# Editing a nanobody against polyhydroxyalkanoic acid synthase

The target is polyhydroxyalkanoic acid synthase from Pseudomonadota, possibly a single domain of it.

Target sequence: MSRIEILHPHARRPEDVRRLVADIAAKLQERYGVASTADGDDAIRLSGTGIQGRIRMQPGQVQVVAELGLLFSAMKDLVEDEIRRVLREKLG

Starting nanobody, numbered sequentially: QVQLVESGGGLVQAGGSLRLSCAASGSLAIYYKVGWYRQAPGKQRELVAAIILGRGTNYADSVKGRFTLSRDNAKNTVYLQMNSLKPEDTAVYYCNVRFLLDYWGQGTQVTVSS

Modelled complex:
């Protein structure tokens, strides 16, 4: 089991961040079958085969935590790099 | 960051064949879509062929039966075999992979003379 933790600062408005996070969740569901559910008013929980995650929207930053099961743990660095790139592209 | 390097383009007479290669700097295993697009002068970029995770390979109608997309996971390489080439296949061909974002190669020119 591998764990990814990313804290990504940004200067986006909270409503814009929520919209971007919702778009990411929709793409993950469409493309990878990853389910998303609300986790309070400031986070979403992501669940799929071999992956569990959470995106928490905090003032001025986003926290991403992902737990990779046995199926994906060998690809931890690749997944982390892709997550970091998406965050930079979407949030600055 | 994945880097994509295309090769195999060039000038060929109609009816000829070319094989395009796209070498990736790392594993392609996580990408939802892996394939090729093309763009002819004055036209919009269009899908040529793509492997879609869990769904197989899609081809544009204009290339079905003539082009074959394949991949070698051990070499992190994607191939486009182009047979029975026509002048209308003339375009810049771009390797594409998609996770949440699209990544593009620099493109390789294919020119088919009549």
């Amino acid at each position: 089991m591998s764990r990814i933790e990313i804290l990504h600062p940004h200067a986006r408005r909270p409503e814009d961040v929520r919209r971007l996070v919702a778009d990411i969740a929709a793409k993950l569901q469409e493309r990878y079958g990853v389910a998303s559910t609300a986790d309070g008013d400031d986070a979403i929980r992501l669940s799929g085969t071999g992956i569990q995650g959470r995106i928490r929207m905090q003032p001025g930053q986003v926290q991403v935590v992902a737990e990779l099961g046995l199926l994906f743990s060998a690809m931890k660095d690749l997944v982390e790099d892709e997550i970091r790139r998406v965050l930079r592209e979407k949030l600055g | 960051q994945v880097q994509l390097v295309e090769s195999g383009g060039g000038l060929v007479q109609a009816g000829g064949s070319l094989r395009l290669s796209c070498a990736a700097s790392g594993s392609l295993a996580i990408y939802y879509k892996v394939g090729w697009y093309r763009q002819a002068p004055g036209k919009q970029r269009e899908l040529v062929a793509a492997i879609i995770l869990g769904r197989g390979t899609n081809y544009a109608d204009s290339v079905k039966g003539r082009f074959t997309l394949s991949r070698d996971n051990a070499k992190n390489t994607v191939y486009l075999q182009m047979n029975s080439l026509k002048p209308e296949d003339t375009a810049v061909y771009y390797c594409n992979v998609r996770f949440l974002l699209d990544y593009w190669g620099q493109g390789t020119q294919v020119t088919v003379s009549s």

All structures here are predicted, and every binding outcome is computed from them rather than measured.

## 1. p.Arg55Lys

Flag on p.Arg55Lys: predicted no-op for affinity. In the binder's CDR2, Arg55 only grazes target Glu30, and lysine keeps the charge but makes no consistent contact. Little seems to depend on this side chain, and the starting design remains the baseline.

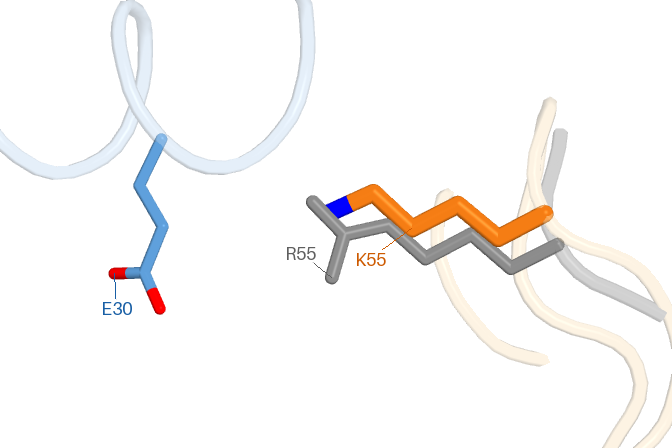
Binder edit p.Arg55Lys near target Glu30, with the old side chain gray, the new one orange and target residues blue. The close-ups each come from a single predicted structure, whose polar contacts are dashed; the text counts only contacts that most of the models share.

## 2. p.Tyr31Phe

Once p.Tyr31Phe is introduced, the nanobody is predicted to bind far more weakly. Tyr31 in CDR1 rests against target Glu82 and hydrogen-bonds to it. Without the hydroxyl, no reliable complex emerges, suggesting that this bond helps anchor the starting arrangement. Tyr31 stays.

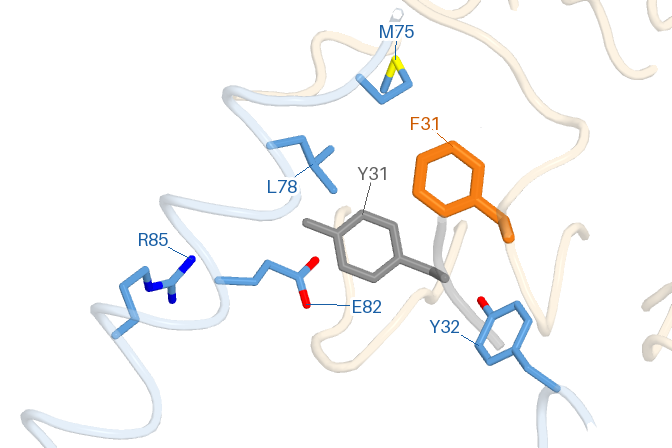
Binder edit p.Tyr31Phe with target Tyr32, Met75, Leu78, Glu82 and Arg85.

## 3. p.Ile30Leu

The edit p.Ile30Leu may render the binder less potent than the baseline, by prediction. This CDR1 position keeps its backbone hydrogen bond to target Tyr32, but its packing moves from target Met75 and Leu78 to Leu78 and Val79. Binder Tyr31 also stops packing against target Glu82. Isoleucine's branching probably fits this hydrophobic patch better, and Ile30 stays.

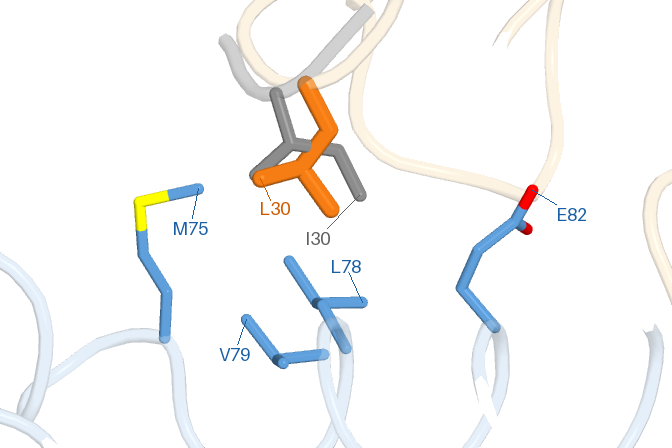
Binder edit p.Ile30Leu with target Met75, Leu78, Val79 and Glu82.

## 4. p.Leu53Val

Flag on p.Leu53Val: predicted affinity loss. Leu53 in CDR2 lies against target Tyr32, whereas valine merely brushes target Arg31. The shorter side chain apparently cannot reach the aromatic ring, and the baseline keeps leucine.

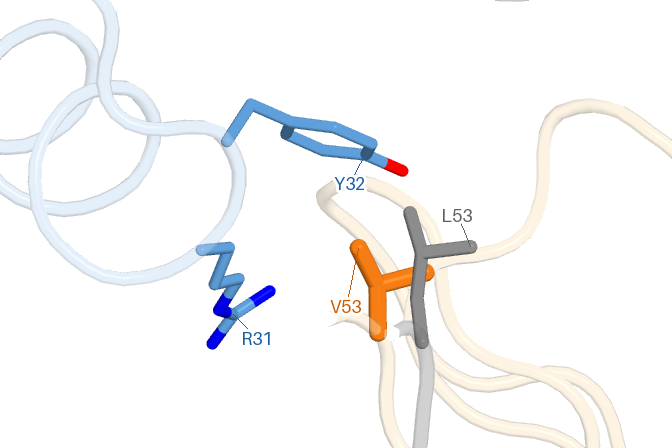
Binder edit p.Leu53Val with target Arg31 and Tyr32.

## 5. p.Leu100Phe

With p.Leu100Phe in place, modelled binding becomes much weaker. Leu100 in CDR3 nestles against the target's helical residues Lys27, Leu28 and Val86. Phenylalanine is also hydrophobic, yet yields no dependable binding arrangement, perhaps because its rigid ring is too bulky here. The edit is dropped.

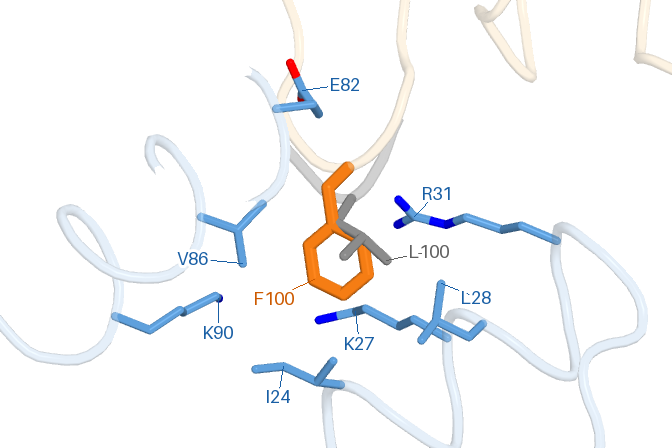
Binder edit p.Leu100Phe with target residues including Lys27, Leu28 and Val86.

## 6. p.Leu100Ser

The edit p.Leu100Ser is predicted to leave the binder far less potent than the baseline. Small, polar serine offers little to replace leucine's packing against target Leu28 and Val86, and the complex again cannot be placed with confidence. The site seems to need both nonpolar surface and a suitable size. Leu100 stays.

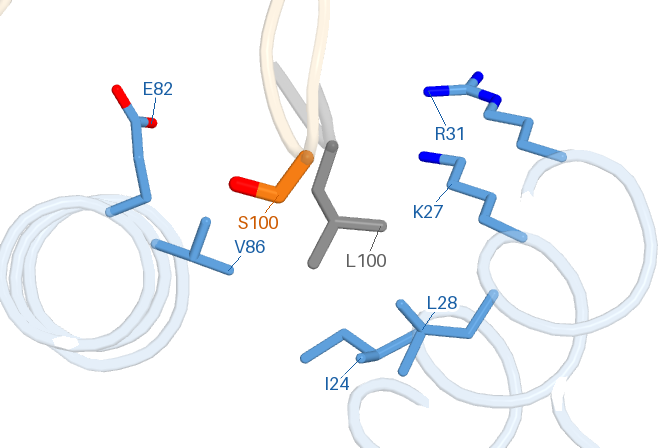
Binder edit p.Leu100Ser, laid onto the earlier pose, with target residues including Lys27, Leu28 and Val86.

## 7. p.Tyr32Ser

Flag on p.Tyr32Ser: predicted affinity gain. In CDR1, serine preserves the tyrosine's packing against target Arg31 and Tyr32 and its backbone hydrogen bond to the latter. Elsewhere, binder Leu101 loses its packing against target Arg85. These contacts do not explain the gain, though a small side chain may ease crowding. This candidate becomes the baseline.

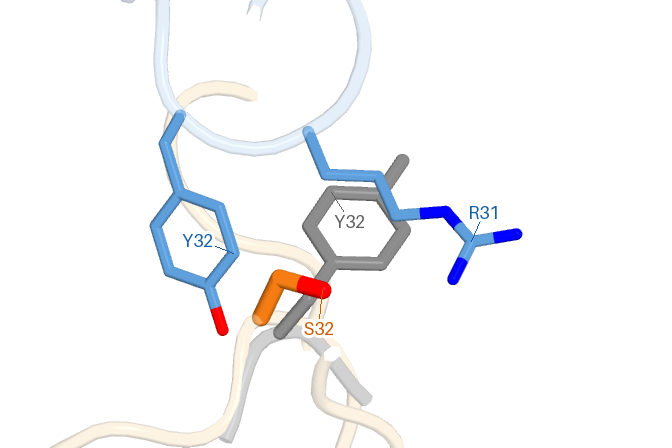
Binder edit p.Tyr32Ser with target Arg31 and Tyr32.

## 8. p.Ser27Leu

Once p.Ser27Leu is introduced, the nanobody becomes a much weaker binder in the prediction. Ser27 in CDR1 only skims target Leu78, while leucine packs against target Met75. Binder Ile30 gains target Phe72, binder Phe99 gains target Val79, and the backbone of binder Leu100 bonds to target Arg31.

However, Ile30 leaves target Leu78 and Glu82, and binder Tyr31 loses its hydrogen bond to Glu82. The larger side chain may shift the binder into a poorer overall fit. Ser27 stays.

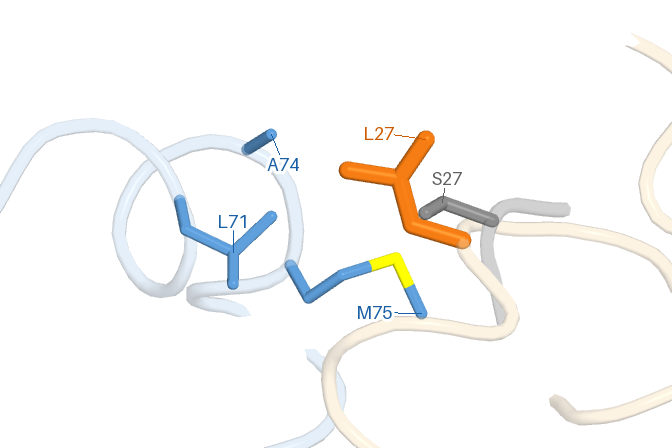
Binder edit p.Ser27Leu, with the old binder laid onto the new pose, beside target Leu71, Ala74 and Met75.

## 9. p.Gly54Arg

The edit p.Gly54Arg may make the binder more potent, according to the prediction. Gly54 in CDR2 has no lasting contact, but arginine hydrogen-bonds to the backbone of target Glu30 and lies against target Tyr32. Binder Leu101 regains packing against target Arg85, and binder Tyr103 gains a hydrogen bond to it. Arginine's reach and hydrogen-bond donors plausibly add an anchor near the end of this target helix. The edit joins the baseline.

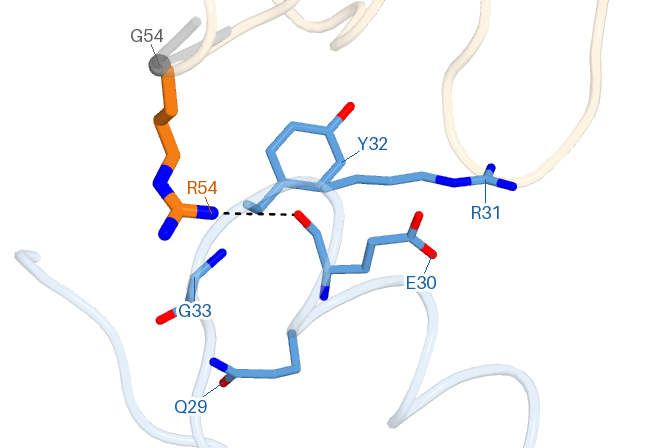
Binder edit p.Gly54Arg with target residues Gln29 through Gly33.

## 10. p.Phe99Ile

Flag on p.Phe99Ile: computed affinity gain. Phe99 in CDR3 touches target Tyr32, Glu82 and Val86 and makes a backbone hydrogen bond to target Arg31. Isoleucine keeps only the Glu82 packing, but neighbouring binder Leu100 gains backbone hydrogen bonds to target Arg31 and Glu82, and binder Ser27 reaches target Met75.

Binder Ile30 leaves target Leu78 and Glu82, and binder Tyr31 loses its bond to Glu82. Candidate 8 shares these losses, so they alone cannot decide the outcome. Removing the ring may let the CDR3 backbone settle more favorably. The baseline now also carries Ile99.

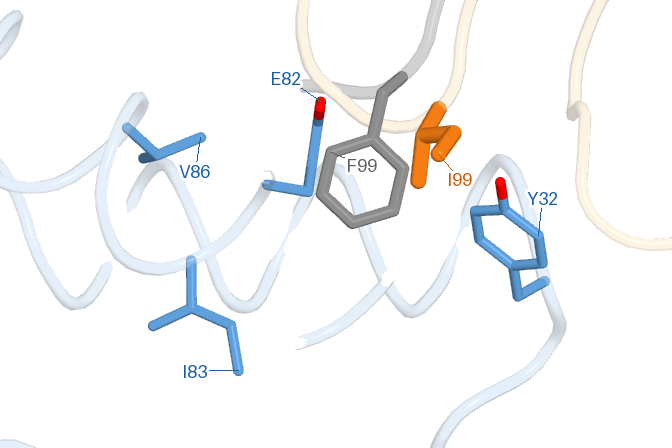
Binder edit p.Phe99Ile with target Tyr32, Glu82, Ile83 and Val86.

## 11. p.Leu101Lys

After p.Leu101Lys, the nanobody is expected to bind far more weakly. Leu101 in CDR3 packs along target Glu82, Arg85 and Val86, with a backbone hydrogen bond to Glu82. Lysine gives no trustworthy complex despite the nearby glutamate. Its charge probably sits poorly beside target Val86 and Arg85, and Leu101 stays.

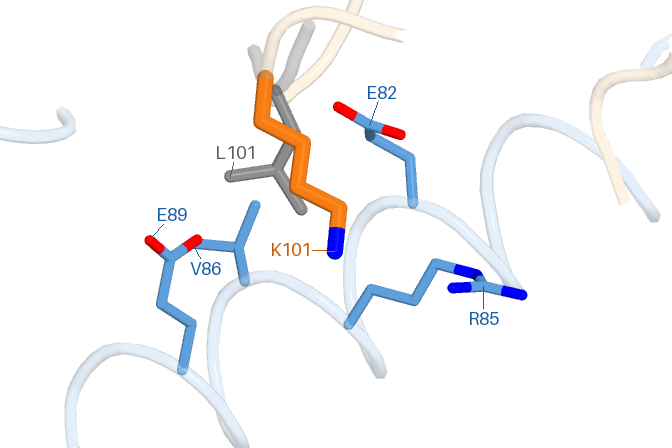
Binder edit p.Leu101Lys, laid onto the earlier pose, with target Glu82, Arg85, Val86 and Glu89.

## 12. p.Arg98Glu

Relative to the baseline, p.Arg98Glu is predicted to make the binder less potent. Arg98 in CDR3 packs against target Arg31 despite their like charges. Glutamate instead forms salt bridges with target Lys27 and Arg31, and binder Ser32 gains a hydrogen bond to Arg31.

Binder Leu100 now packs against target Lys27 and moves a backbone hydrogen bond there from Arg31. The new charge pairs look favorable and do not explain the loss, though the altered CDR3 seating may contribute. Arg98 stays.

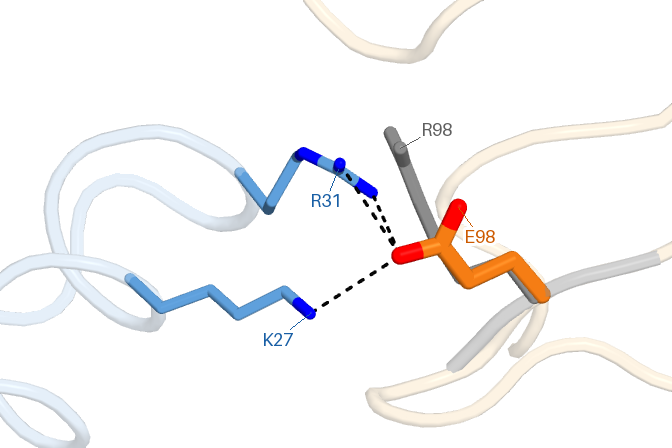
Binder edit p.Arg98Glu with target Lys27 and Arg31.

## 13. p.Leu53Tyr

Flag on p.Leu53Tyr: large predicted affinity loss. Replacing the leucine that rests on target Tyr32 with an aromatic residue leaves the complex without a reliable pose. Together with the valine result, this suggests a narrow size window at this CDR2 position. The baseline is unchanged.

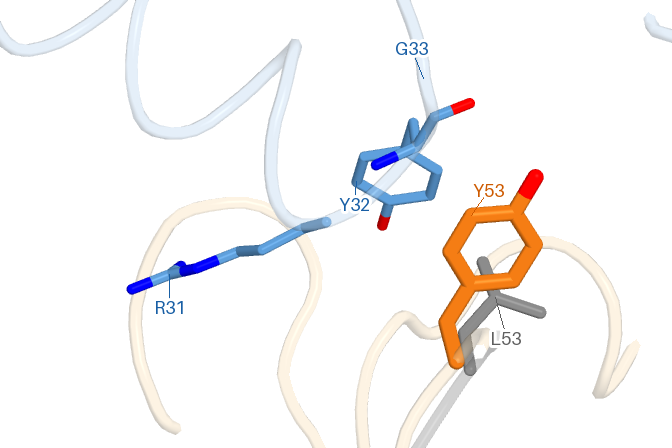
Binder edit p.Leu53Tyr, laid onto the earlier pose, with target Arg31, Tyr32 and Gly33.

## 14. p.Leu100Ile

Once p.Leu100Ile is introduced, modelled binding is about as tight as before. Isoleucine keeps the packing against target Leu28 and Val86 and the backbone hydrogen bonds to target Arg31 and Glu82. It gives up packing against Glu82, while binder Ile99 gains a backbone bond to Arg31. Either medium-sized aliphatic side chain seems to fit, and the baseline retains leucine.

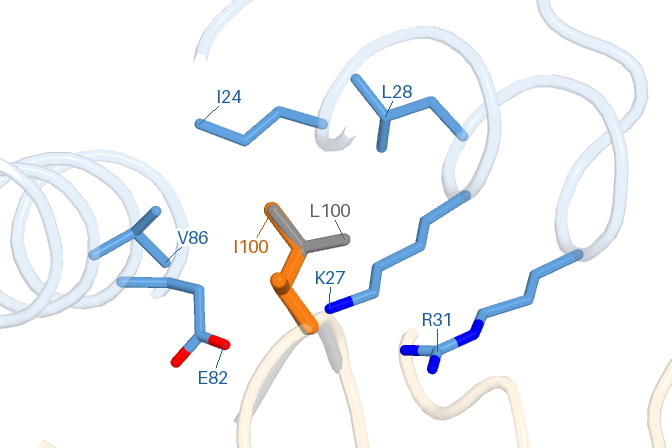
Binder edit p.Leu100Ile with target residues including Leu28, Arg31, Glu82 and Val86.

## 15. p.Ser32Gln

The edit p.Ser32Gln may lower the binder's potency, as computed against the baseline. Glutamine keeps serine's contacts with target Arg31 and Tyr32. However, binder Ser27 loses target Met75, and binder Arg54 loses its bond to the backbone of target Glu30. As with tyrosine here, extra bulk may hinder a close fit. Ser32 stays.

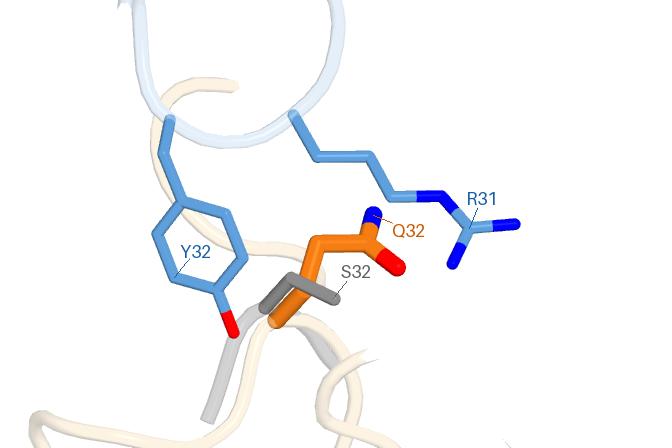
Binder edit p.Ser32Gln with target Arg31 and Tyr32.

## 16. p.Ile99Met

Flag on p.Ile99Met: likely no-op for predicted affinity. Methionine packs against target Glu82 as isoleucine does, and adds a backbone hydrogen bond to target Arg31 without evident benefit. The position appears to accept either nonaromatic hydrophobic residue. The baseline keeps Ile99.

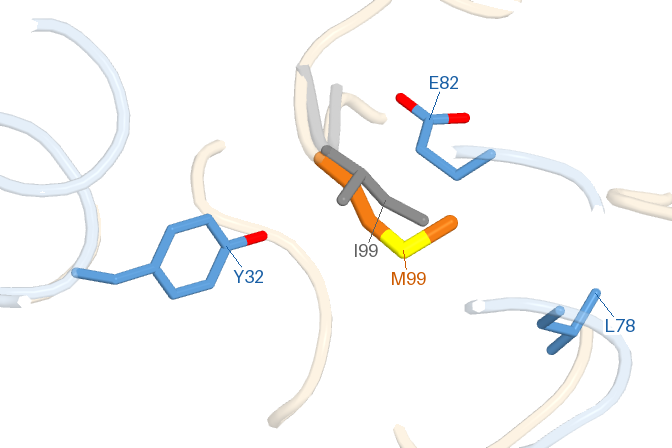
Binder edit p.Ile99Met with target Tyr32, Leu78 and Glu82.

## What the predictions favor

The best design carries p.Tyr32Ser, p.Gly54Arg and p.Phe99Ile. It is predicted to bind far better than the starting nanobody, with a confidently modelled interface.

Final sequence: QVQLVESGGGLVQAGGSLRLSCAASGSLAIYSKVGWYRQAPGKQRELVAAIILRRGTNYADSVKGRFTLSRDNAKNTVYLQMNSLKPEDTAVYYCNVRILLDYWGQGTQVTVSS

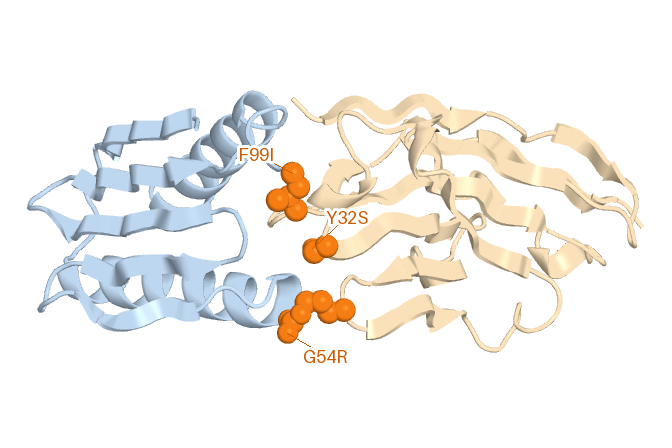
The final complex, with the target pale blue, the binder pale orange and side chains that differ from the start as orange spheres.

Against the target's helices, the predictions favor an aliphatic CDR3. Binder position 100 takes leucine or isoleucine against target Leu28 and Val86, with backbone bonds to target Arg31 and Glu82. Position 99 takes isoleucine or methionine, and Leu101 covers target Glu82, Arg85 and Val86. Binder Tyr103, never edited, also bonds to Glu82.

Around target Tyr32, they favor a small serine at binder position 32, leucine at 53, and arginine at 54 to reach the target Glu30 backbone. Binder Ser27 and Ile30 meet target Met75. Tyr31 is worth keeping, although its hydroxyl is tested only in the starting design.

The predictions disfavor the aromatic residues tried at binder positions 32, 53, 99 and 100, smaller ones at 53 and 100, leucine at 27 or 30, and lysine at 101. They also prefer arginine to glutamate at 98, so added salt bridges need to be judged alongside the fit of the whole interface.